The binder, an antibody Fv, covers a broad face of an iron-sulfur cluster assembly accessory protein from Nitrospirota. This surface is built around strands rich in glycine and threonine, bordered by a charged loop and by helices that offer both hydrophobic and polar side chains.

Target sequence: MDATTTYPVVLTGNAIKEVKRIMSDNKIAGGGLRIGVTGGGCAGFTYTLNFDNEVRSDDQTYEVEGIKVIIDMKSALYLHGTTVDYTSGLTGGGFRFINPQAKGSCGCGSSFTA

Starting design: VH: QVQLVQSGAEVKKPGSSVKVSCKASGYIFPFYVMHWVRQAPGQGLEWIGYIYPGMGKAEYNQKFKDKATITADESTNTAYMELSSLRSEDTAVYYCAREDYVLAYWGQGTLVTVSS VL: DIQMTQSPSTLSASVGDRVTITCSASSSVRFLHWYQQKPGKAPKLLIYTASNLASGVPARFSGSGSGTEFTLTISSLQPDDFATYYCHQDDLLSFTFGQGTKVEVK

Co-folded model of the target and the binder:
Amino acid sequence: MDATTTYPVVLTGNAIKEVKRIMSDNKIAGGGLRIGVTGGGCAGFTYTLNFDNEVRSDDQTYEVEGIKVIIDMKSALYLHGTTVDYTSGLTGGGFRFINPQAKGSCGCGSSFTA
Amino acid sequence: QVQLVQSGAEVKKPGSSVKVSCKASGYIFPFYVMHWVRQAPGQGLEWIGYIYPGMGKAEYNQKFKDKATITADESTNTAYMELSSLRSEDTAVYYCAREDYVLAYWGQGTLVTVSS
Amino acid sequence: DIQMTQSPSTLSASVGDRVTITCSASSSVRFLHWYQQKPGKAPKLLIYTASNLASGVPARFSGSGSGTEFTLTISSLQPDDFATYYCHQDDLLSFTFGQGTKVEVK
Repeated sequence: MDATTTYPVVLTGNAIKEVKRIMSDNKIAGGGLRIGVTGGGCAGFTYTLNFDNEVRSDDQTYEVEGIKVIIDMKSALYLHGTTVDYTSGLTGGGFRFINPQAKGSCGCGSSFTA
Repeated sequence: QVQLVQSGAEVKKPGSSVKVSCKASGYIFPFYVMHWVRQAPGQGLEWIGYIYPGMGKAEYNQKFKDKATITADESTNTAYMELSSLRSEDTAVYYCAREDYVLAYWGQGTLVTVSS
Repeated sequence: DIQMTQSPSTLSASVGDRVTITCSASSSVRFLHWYQQKPGKAPKLLIYTASNLASGVPARFSGSGSGTEFTLTISSLQPDDFATYYCHQDDLLSFTFGQGTKVEVK
């Protein structure tokens, strides 16, 4: 049964699995996954993924399968409707950001490899 | 506790280059964007650019695109900024600062003096 | 680029005074931060996103504003507060600091 959850960012099963692996491999206990953007110059922004225990007063937080997801107010404006996926394969692995607000691939198709 | 420790002061002649280091500790280095900001004597703060080490992606203020080269070494948790073709106007304190939404963590600064 | 203009450039004040510093943007900004800097030291974050106190910052500091006009207020100036204050905006296309406001002993 699909829940009508209005989370600003959706993680796929592959993304969740990889986040948990990274947290386990780096011994990150009790931390959260911070998903964000920063200015990237050319035509958009750079997607960021990091692990942080600190939640600021203007952060949006929610939990997905035991992962605390943290999104700052600025990033939420740009990430709303974004799906984060993880792909592994012969060409290497990486997180993918599928953002319906993005028009091109310059800087917005960036991936993070652990 | 997040720490950013920069290399020591440099005195350089015009036309030479300098490479400033910023060694990070207390966090997982590739996951966070590292910025470089300068401050000329008696002046305000000026953004140079950043690197996101996990992606190997650097971006620059247009003013500094032909002056600065920002790199990182994940094996030593160290960010670098190289300034080329130094001029007296490049005399400044150069700071590294880690972004996590906001620039909350700053290195102690590296004074680069360019004099003939 | 969004240009940030601080007012005043220099302010003379006494311990106990209420101090107000203004930051004006050339166009609307969503995310504005305030930093304190003492001579020979790196900037220190005071306020993030217009009005949120950074960890360890005394409650006498406050921030307000939106759009193009922002203020930093020190409700009762202390000796430790003589410093230069910078506003900083970070939208996705630029990172811009104000020119600074020096608060000095009257």

All structures and outcomes described here are computed predictions, and none has been measured. Numbering is sequential along each chain rather than following an antibody scheme. Binder residues are marked VH or VL, and unmarked residues belong to the target.

## Trial 1: VH Gly54

With serine in place of VH Gly54, in CDR-H2, the design is predicted to bind more tightly. The glycine only grazes target Phe112, the serine makes no lasting contact, and VH Phe31 also loses its packing against Phe112. The contacts do not explain the gain, but this variant becomes the current lead.

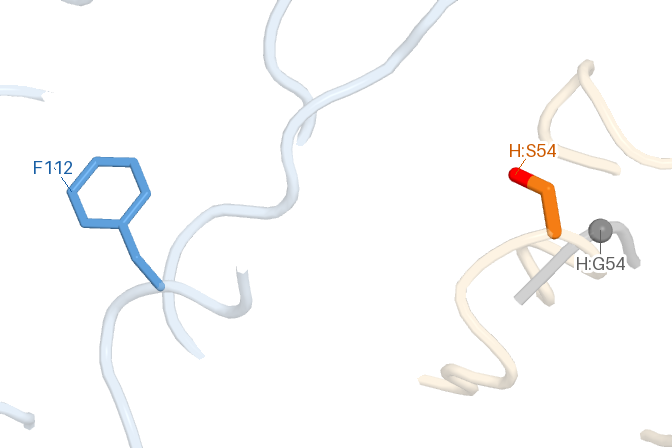
Serine in place of VH Gly54 near Phe112, with the old side chain gray, the new one orange and target residues blue. Here and below, any dashes link polar atoms that lie close in one sampled model; some don't hold up in repeat predictions, and the text doesn't count them.

## Trial 2: VH Ile28 and Asp100

Leucine in place of VH Ile28 and threonine in place of VH Asp100 are together expected to enhance affinity. In CDR-H1, the leucine rests against target Asn26, Ile28 and Phe51, just as the isoleucine does. In CDR-H3, the threonine trades a salt bridge to Arg56 for a hydrogen bond and keeps the backbone bond to that residue.

The aspartate lies near target Asp52 in the starting design, so removing its charge may ease repulsion, although neither replacement is tested alone. Both are carried forward.

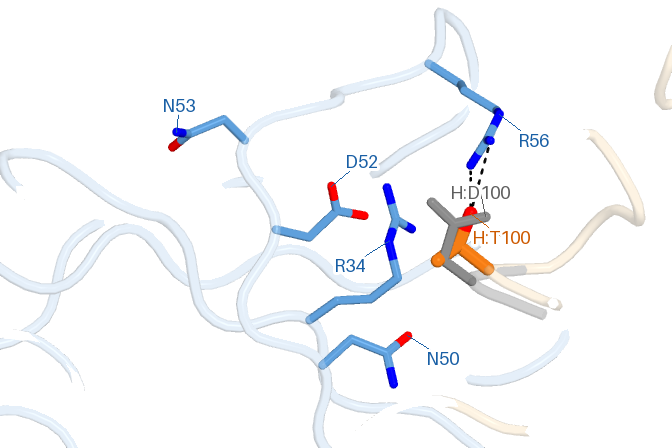
Threonine in place of VH Asp100, with target Arg34, Asn50, Asp52, Asn53 and Arg56.

## Trial 3: VH Leu28, Tyr50 and Glu99

Histidine in place of VH Leu28, arginine in place of VH Tyr50 and leucine in place of VH Glu99 make predicted binding much weaker. The variant cannot be placed reliably on the target, so its contacts are unknown.

In the current lead, VH Leu28 meets a largely hydrophobic patch, VH Tyr50 in CDR-H2 leans on Thr38 and hydrogen-bonds to Thr46, and VH Glu99 in CDR-H3 bonds to Thr38. Changing the chemistry at any of these sites could be responsible. The current lead stays.

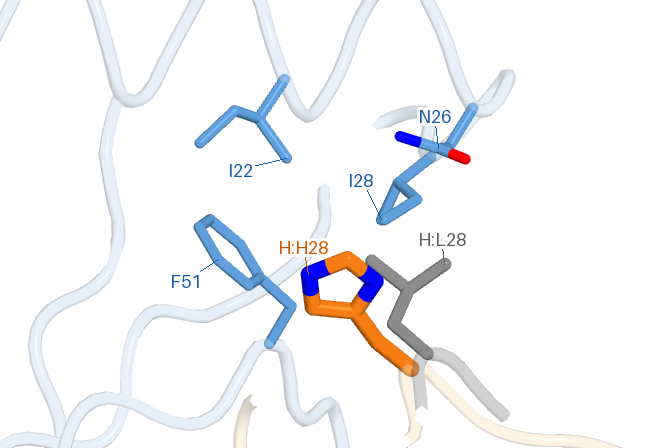
Histidine in place of VH Leu28, laid onto the earlier design's pose, with target Ile22, Asn26, Ile28 and Phe51.

## Trial 4: VH Tyr50 and VL Tyr48

With leucine in place of VH Tyr50 and glutamine in place of VL Tyr48, predicted affinity decreases sharply. Again, no dependable model of the complex emerges. Leucine has no hydroxyl to offer Thr46, and glutamine may be too short to stand in for the VL framework tyrosine, which lies against Arg56 and bonds to both the backbone and side chain of Ser57. The effects cannot be separated, and neither replacement is kept.

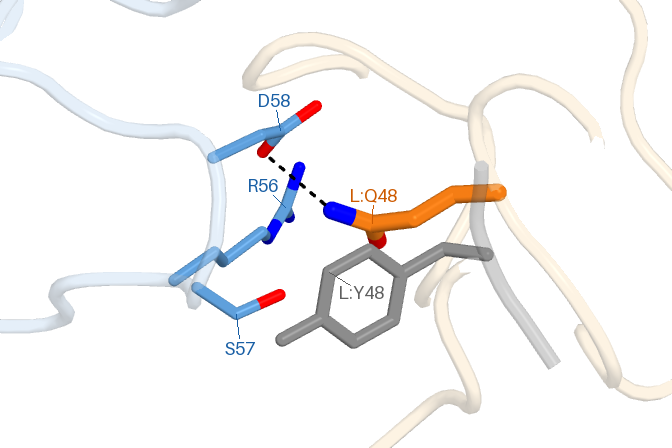
Glutamine in place of VL Tyr48, with target Arg56, Ser57 and Asp58.

## Trial 5: VH Glu99 and VL Phe95

Aspartate in place of VH Glu99, paired with leucine in place of VL Phe95, is expected to reduce affinity. The shorter acid still bonds to Thr38. In CDR-L3, the phenylalanine covers Gly39 and Gly40, whereas the leucine reaches only Gly39. A flat ring plausibly suits exposed glycine backbone better than a branched side chain, though shortening the acid may also matter. Both are set aside.

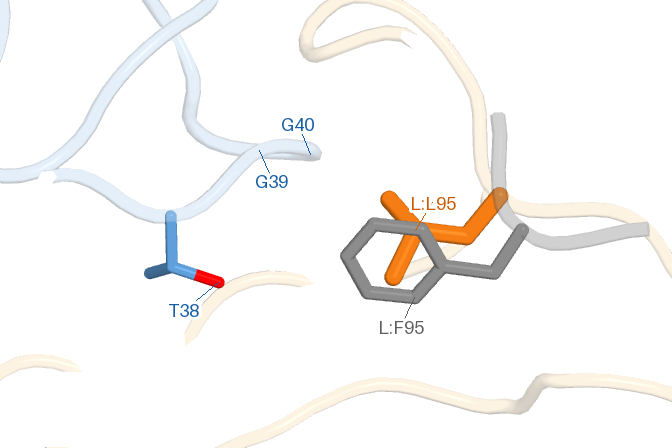
Leucine in place of VL Phe95, with target Thr38, Gly39 and Gly40.

## Trial 6: Phenylalanine at VH 52

With phenylalanine in place of VH Tyr52, in CDR-H2, the design is predicted to bind far more weakly. The ring still sits on Thr48, but without the hydroxyl its hydrogen bond to the Leu49 backbone disappears. That bond appears valuable, since new contacts from VH Tyr101 to Arg56 and Asp58 do not compensate. The tyrosine is retained.

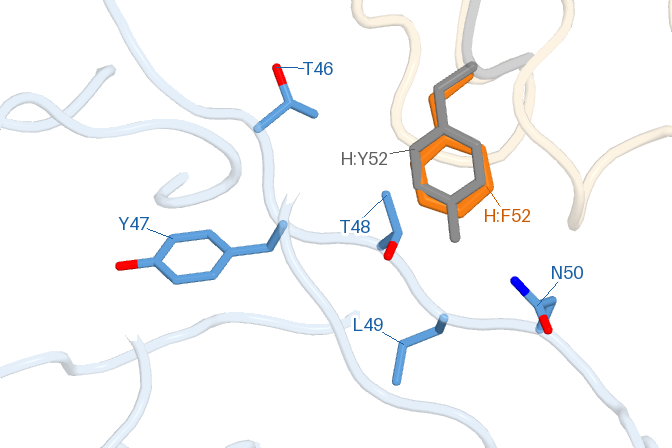
Phenylalanine in place of VH Tyr52, beside the target strand from Thr46 to Asn50.

## Trial 7: Valine at VH 52

Valine in place of VH Tyr52 makes predicted binding weaker. The small side chain merely brushes Thr46, giving up both the Thr48 packing and the Leu49 bond. Elsewhere, VH Tyr50 gains a bond to the Gly39 backbone and VH Met55 meets Tyr47, while VH Thr100 loses its backbone bond to Arg56.

Both replacements at this position point to the tyrosine hydroxyl, although the contacts do not clearly explain why valine costs less than phenylalanine. The current lead is unchanged.

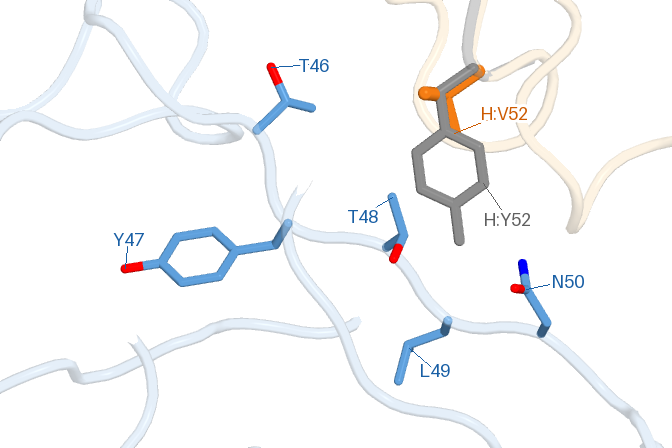
Valine in place of VH Tyr52, with target Thr46, Tyr47, Thr48, Leu49 and Asn50.

## Trial 8: VL Ala54

With glutamate in place of VL Ala54, in CDR-L2, predicted affinity increases. The alanine has no stable contact with the target, whereas the glutamate reaches Arg56 and forms a salt bridge. VH Thr100 gives up its bonds to that arginine, while VH Tyr50 gains one to the Gly39 backbone and VH Tyr101 one to Asp58. Giving Arg56 a charged partner from this direction probably accounts for the benefit, and the glutamate joins the current lead.

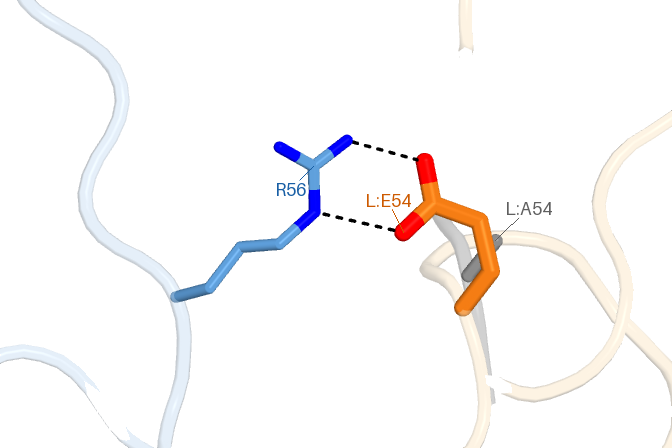
Glutamate in place of VL Ala54, with target Arg56.

## Trial 9: VH Val33

Tyrosine in place of VH Val33, in CDR-H1, is expected to reduce affinity greatly. The valine lightly touches Thr38 and Thr48, and the variant has no trustworthy binding orientation. Probably there is too little room against these strands for a large ring. The valine stays.

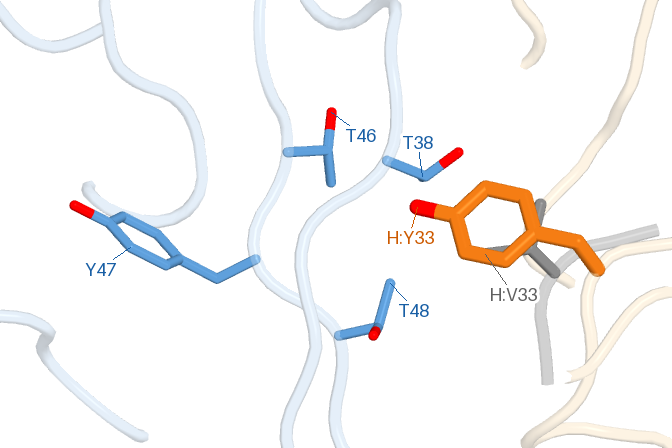
Tyrosine in place of VH Val33, with target Thr38, Thr46, Tyr47 and Thr48.

## Trial 10: VH Phe31

With methionine in place of VH Phe31, in CDR-H1, predicted binding is weaker. The phenylalanine nestles against Ile22 and Phe51, and its backbone bonds to Asn50. Methionine touches Asn50 and Phe51 but loses Ile22 and the hydrogen bond. A rigid ring seems to fill this hydrophobic site better than a flexible chain, and the phenylalanine is kept.

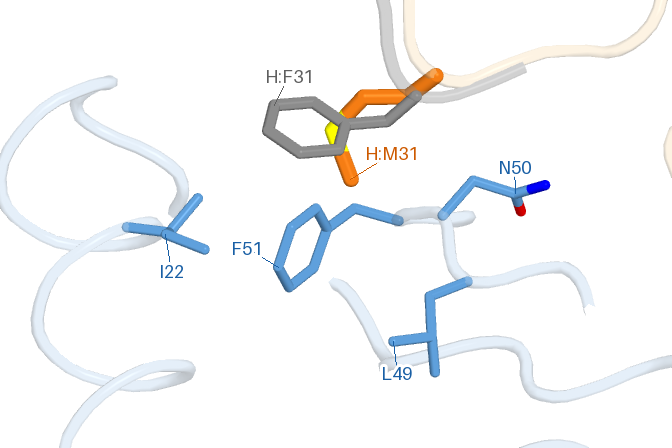
Methionine in place of VH Phe31, with target Ile22, Leu49, Asn50 and Phe51.

## Trial 11: VH Met55, VH Ala104 and VL Phe31

With alanine in place of VH Met55, aspartate in place of VH Ala104 and glutamate in place of VL Phe31, the design is predicted to bind more tightly. In CDR-L1, the phenylalanine lies across Met73, Lys74 and Leu77. The glutamate concentrates on Lys74, lying along it, forming a salt bridge and bonding to its backbone, despite the nearby like charges of Asp58 and Asp72.

VH position 55 loses only faint contacts with Phe97 and Ser110, and VH position 104, in CDR-H3, skims Arg56 before and after. Meanwhile, VH Tyr32 gains packing against Phe51 and bonds to Asn53 and the Asp52 backbone, while VH Tyr105 lets go of target Glu54. No single replacement can take the credit, and all three enter the current lead.

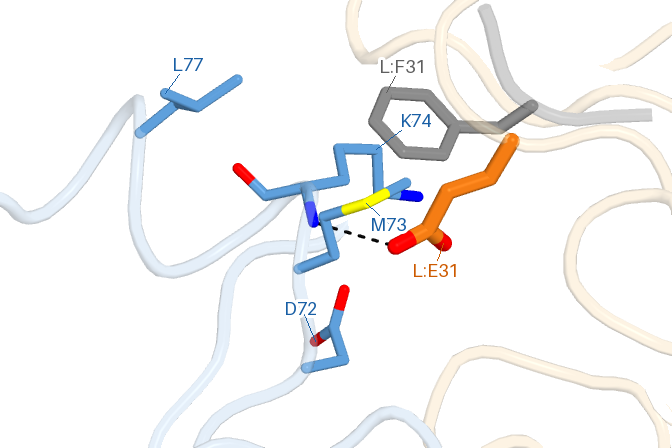
Glutamate in place of VL Phe31, with target Asp72, Met73, Lys74 and Leu77.

## Trial 12: VH Leu28, VL Glu31 and VL Asp90

With phenylalanine in place of VH Leu28, tyrosine in place of VL Glu31 and glutamate in place of VL Asp90, predicted affinity decreases steeply. The tyrosine touches Lys74 without a salt bridge or hydrogen bond. The longer acid in CDR-L3 keeps its salt bridge to Lys74 but loses its backbone bond.

The new phenylalanine adds contact with Ile22, and VH Phe31 packs more widely, but VH Phe31 and VH Tyr32 lose bonds to Asn50, Asp52 and Asn53. Extra packing apparently cannot repay these polar losses. None of the replacements is kept.

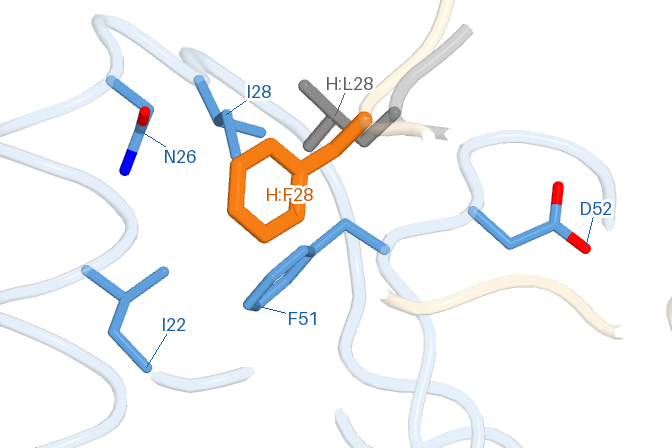
Phenylalanine in place of VH Leu28, with target Ile22, Asn26, Ile28, Phe51 and Asp52.

## Trial 13: VH Leu28 and Tyr32

Isoleucine in place of VH Leu28 and aspartate in place of VH Tyr32 make predicted binding far weaker. The isoleucine keeps the leucine's partners. The tyrosine, however, spans Asn50 to Asn53 with packing and hydrogen bonds, whereas the aspartate bonds only to Asn50. Some VL contacts with Tyr78, Lys74 and Asp58 also disappear. Losing the tyrosine is the likelier cause, though it is not isolated, and the current lead stands.

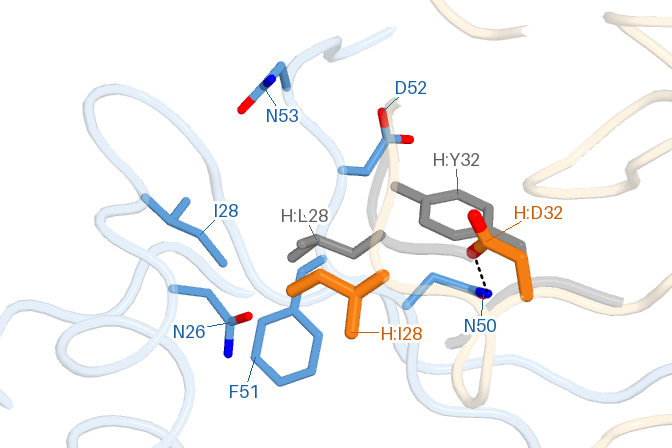
Isoleucine in place of VH Leu28 and aspartate in place of VH Tyr32, with target Asn26, Ile28 and Asn50 to Asn53.

## Trial 14: VH Asp104

Valine in place of VH Asp104 is expected to reduce affinity substantially. Either side chain only brushes Arg56, so direct contact explains little. Yet VH Tyr32 loses the contacts with Phe51, Asp52 and Asn53 that appear in trial 11. The aspartate may help position neighbouring loops or complement the arginine's charge at a distance, and it is retained.

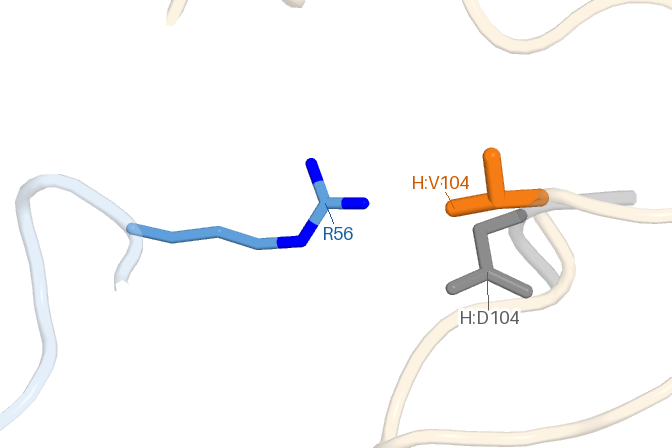
Valine in place of VH Asp104, with target Arg56.

## Trial 15: VH Phe31 and VL Glu54

With serine in place of VH Phe31 and glutamine in place of VL Glu54, the design is predicted to bind much more weakly. The serine touches Asn50 but reaches neither Ile22 nor Phe51, and the neutral glutamine only grazes target Glu54 and Arg56, with no salt bridge. VH Tyr32 again loses contacts with Phe51, Asp52 and Asn53. Trials 8 and 10 suggest that both replacements could contribute, and neither is adopted.

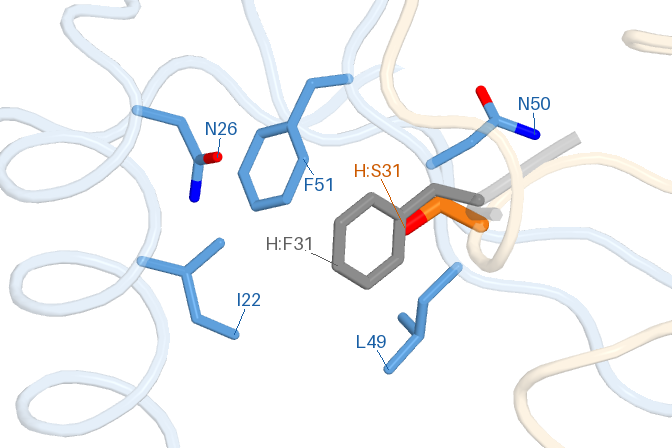
Serine in place of VH Phe31, with target Ile22, Asn26, Leu49, Asn50 and Phe51.

## The final design and the target's preferences

The best design overall comes from trial 11 and is predicted to bind far more tightly than the start. It carries the new residues Leu28, Ser54, Ala55, Thr100 and Asp104 in VH, and Glu31 and Glu54 in VL.

Final design: VH: QVQLVQSGAEVKKPGSSVKVSCKASGYLFPFYVMHWVRQAPGQGLEWIGYIYPSAGKAEYNQKFKDKATITADESTNTAYMELSSLRSEDTAVYYCARETYVLDYWGQGTLVTVSS VL: DIQMTQSPSTLSASVGDRVTITCSASSSVRELHWYQQKPGKAPKLLIYTASNLESGVPARFSGSGSGTEFTLTISSLQPDDFATYYCHQDDLLSFTFGQGTKVEVK

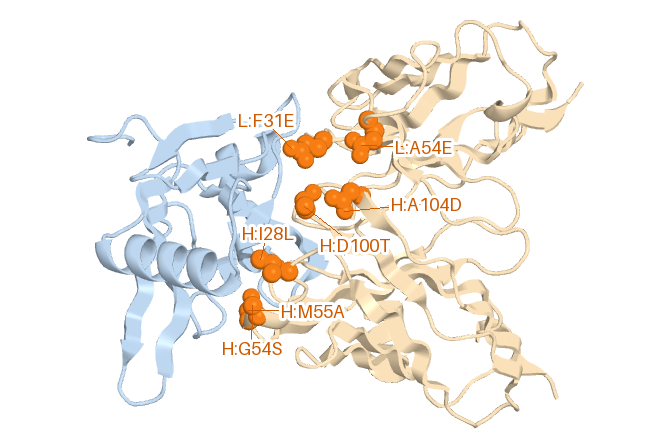
The whole final complex, with the target pale blue, the binder pale orange and side chains that differ from the start as orange spheres.

Around target Ile22, Ile28 and Phe51, the predictions favor an aliphatic side chain at VH 28 and an aromatic ring at VH 31. Along the strands they favor tyrosines at VH 32, 50 and 52, which combine packing with hydrogen bonds to the target backbone. The evidence is cleanest at VH 52. Around Thr38 and the adjoining glycines, the modelled interface uses VH Glu99, VL Leu92 and VL Phe95, with a small residue at VH 33.

The target's basic residues are best served in these predictions by acids: VL Glu54 for Arg56, with VH Asp104 nearby, and VL Glu31 and VL Asp90 for Lys74. VL Tyr48 and VH Tyr101 further hold the loop from Arg56 to Asp58. The predictions argue against adding bulk at VH 33, removing the hydroxyl at VH 52, making VH 104 valine, or trading salt bridges and backbone hydrogen bonds for extra hydrophobic contact.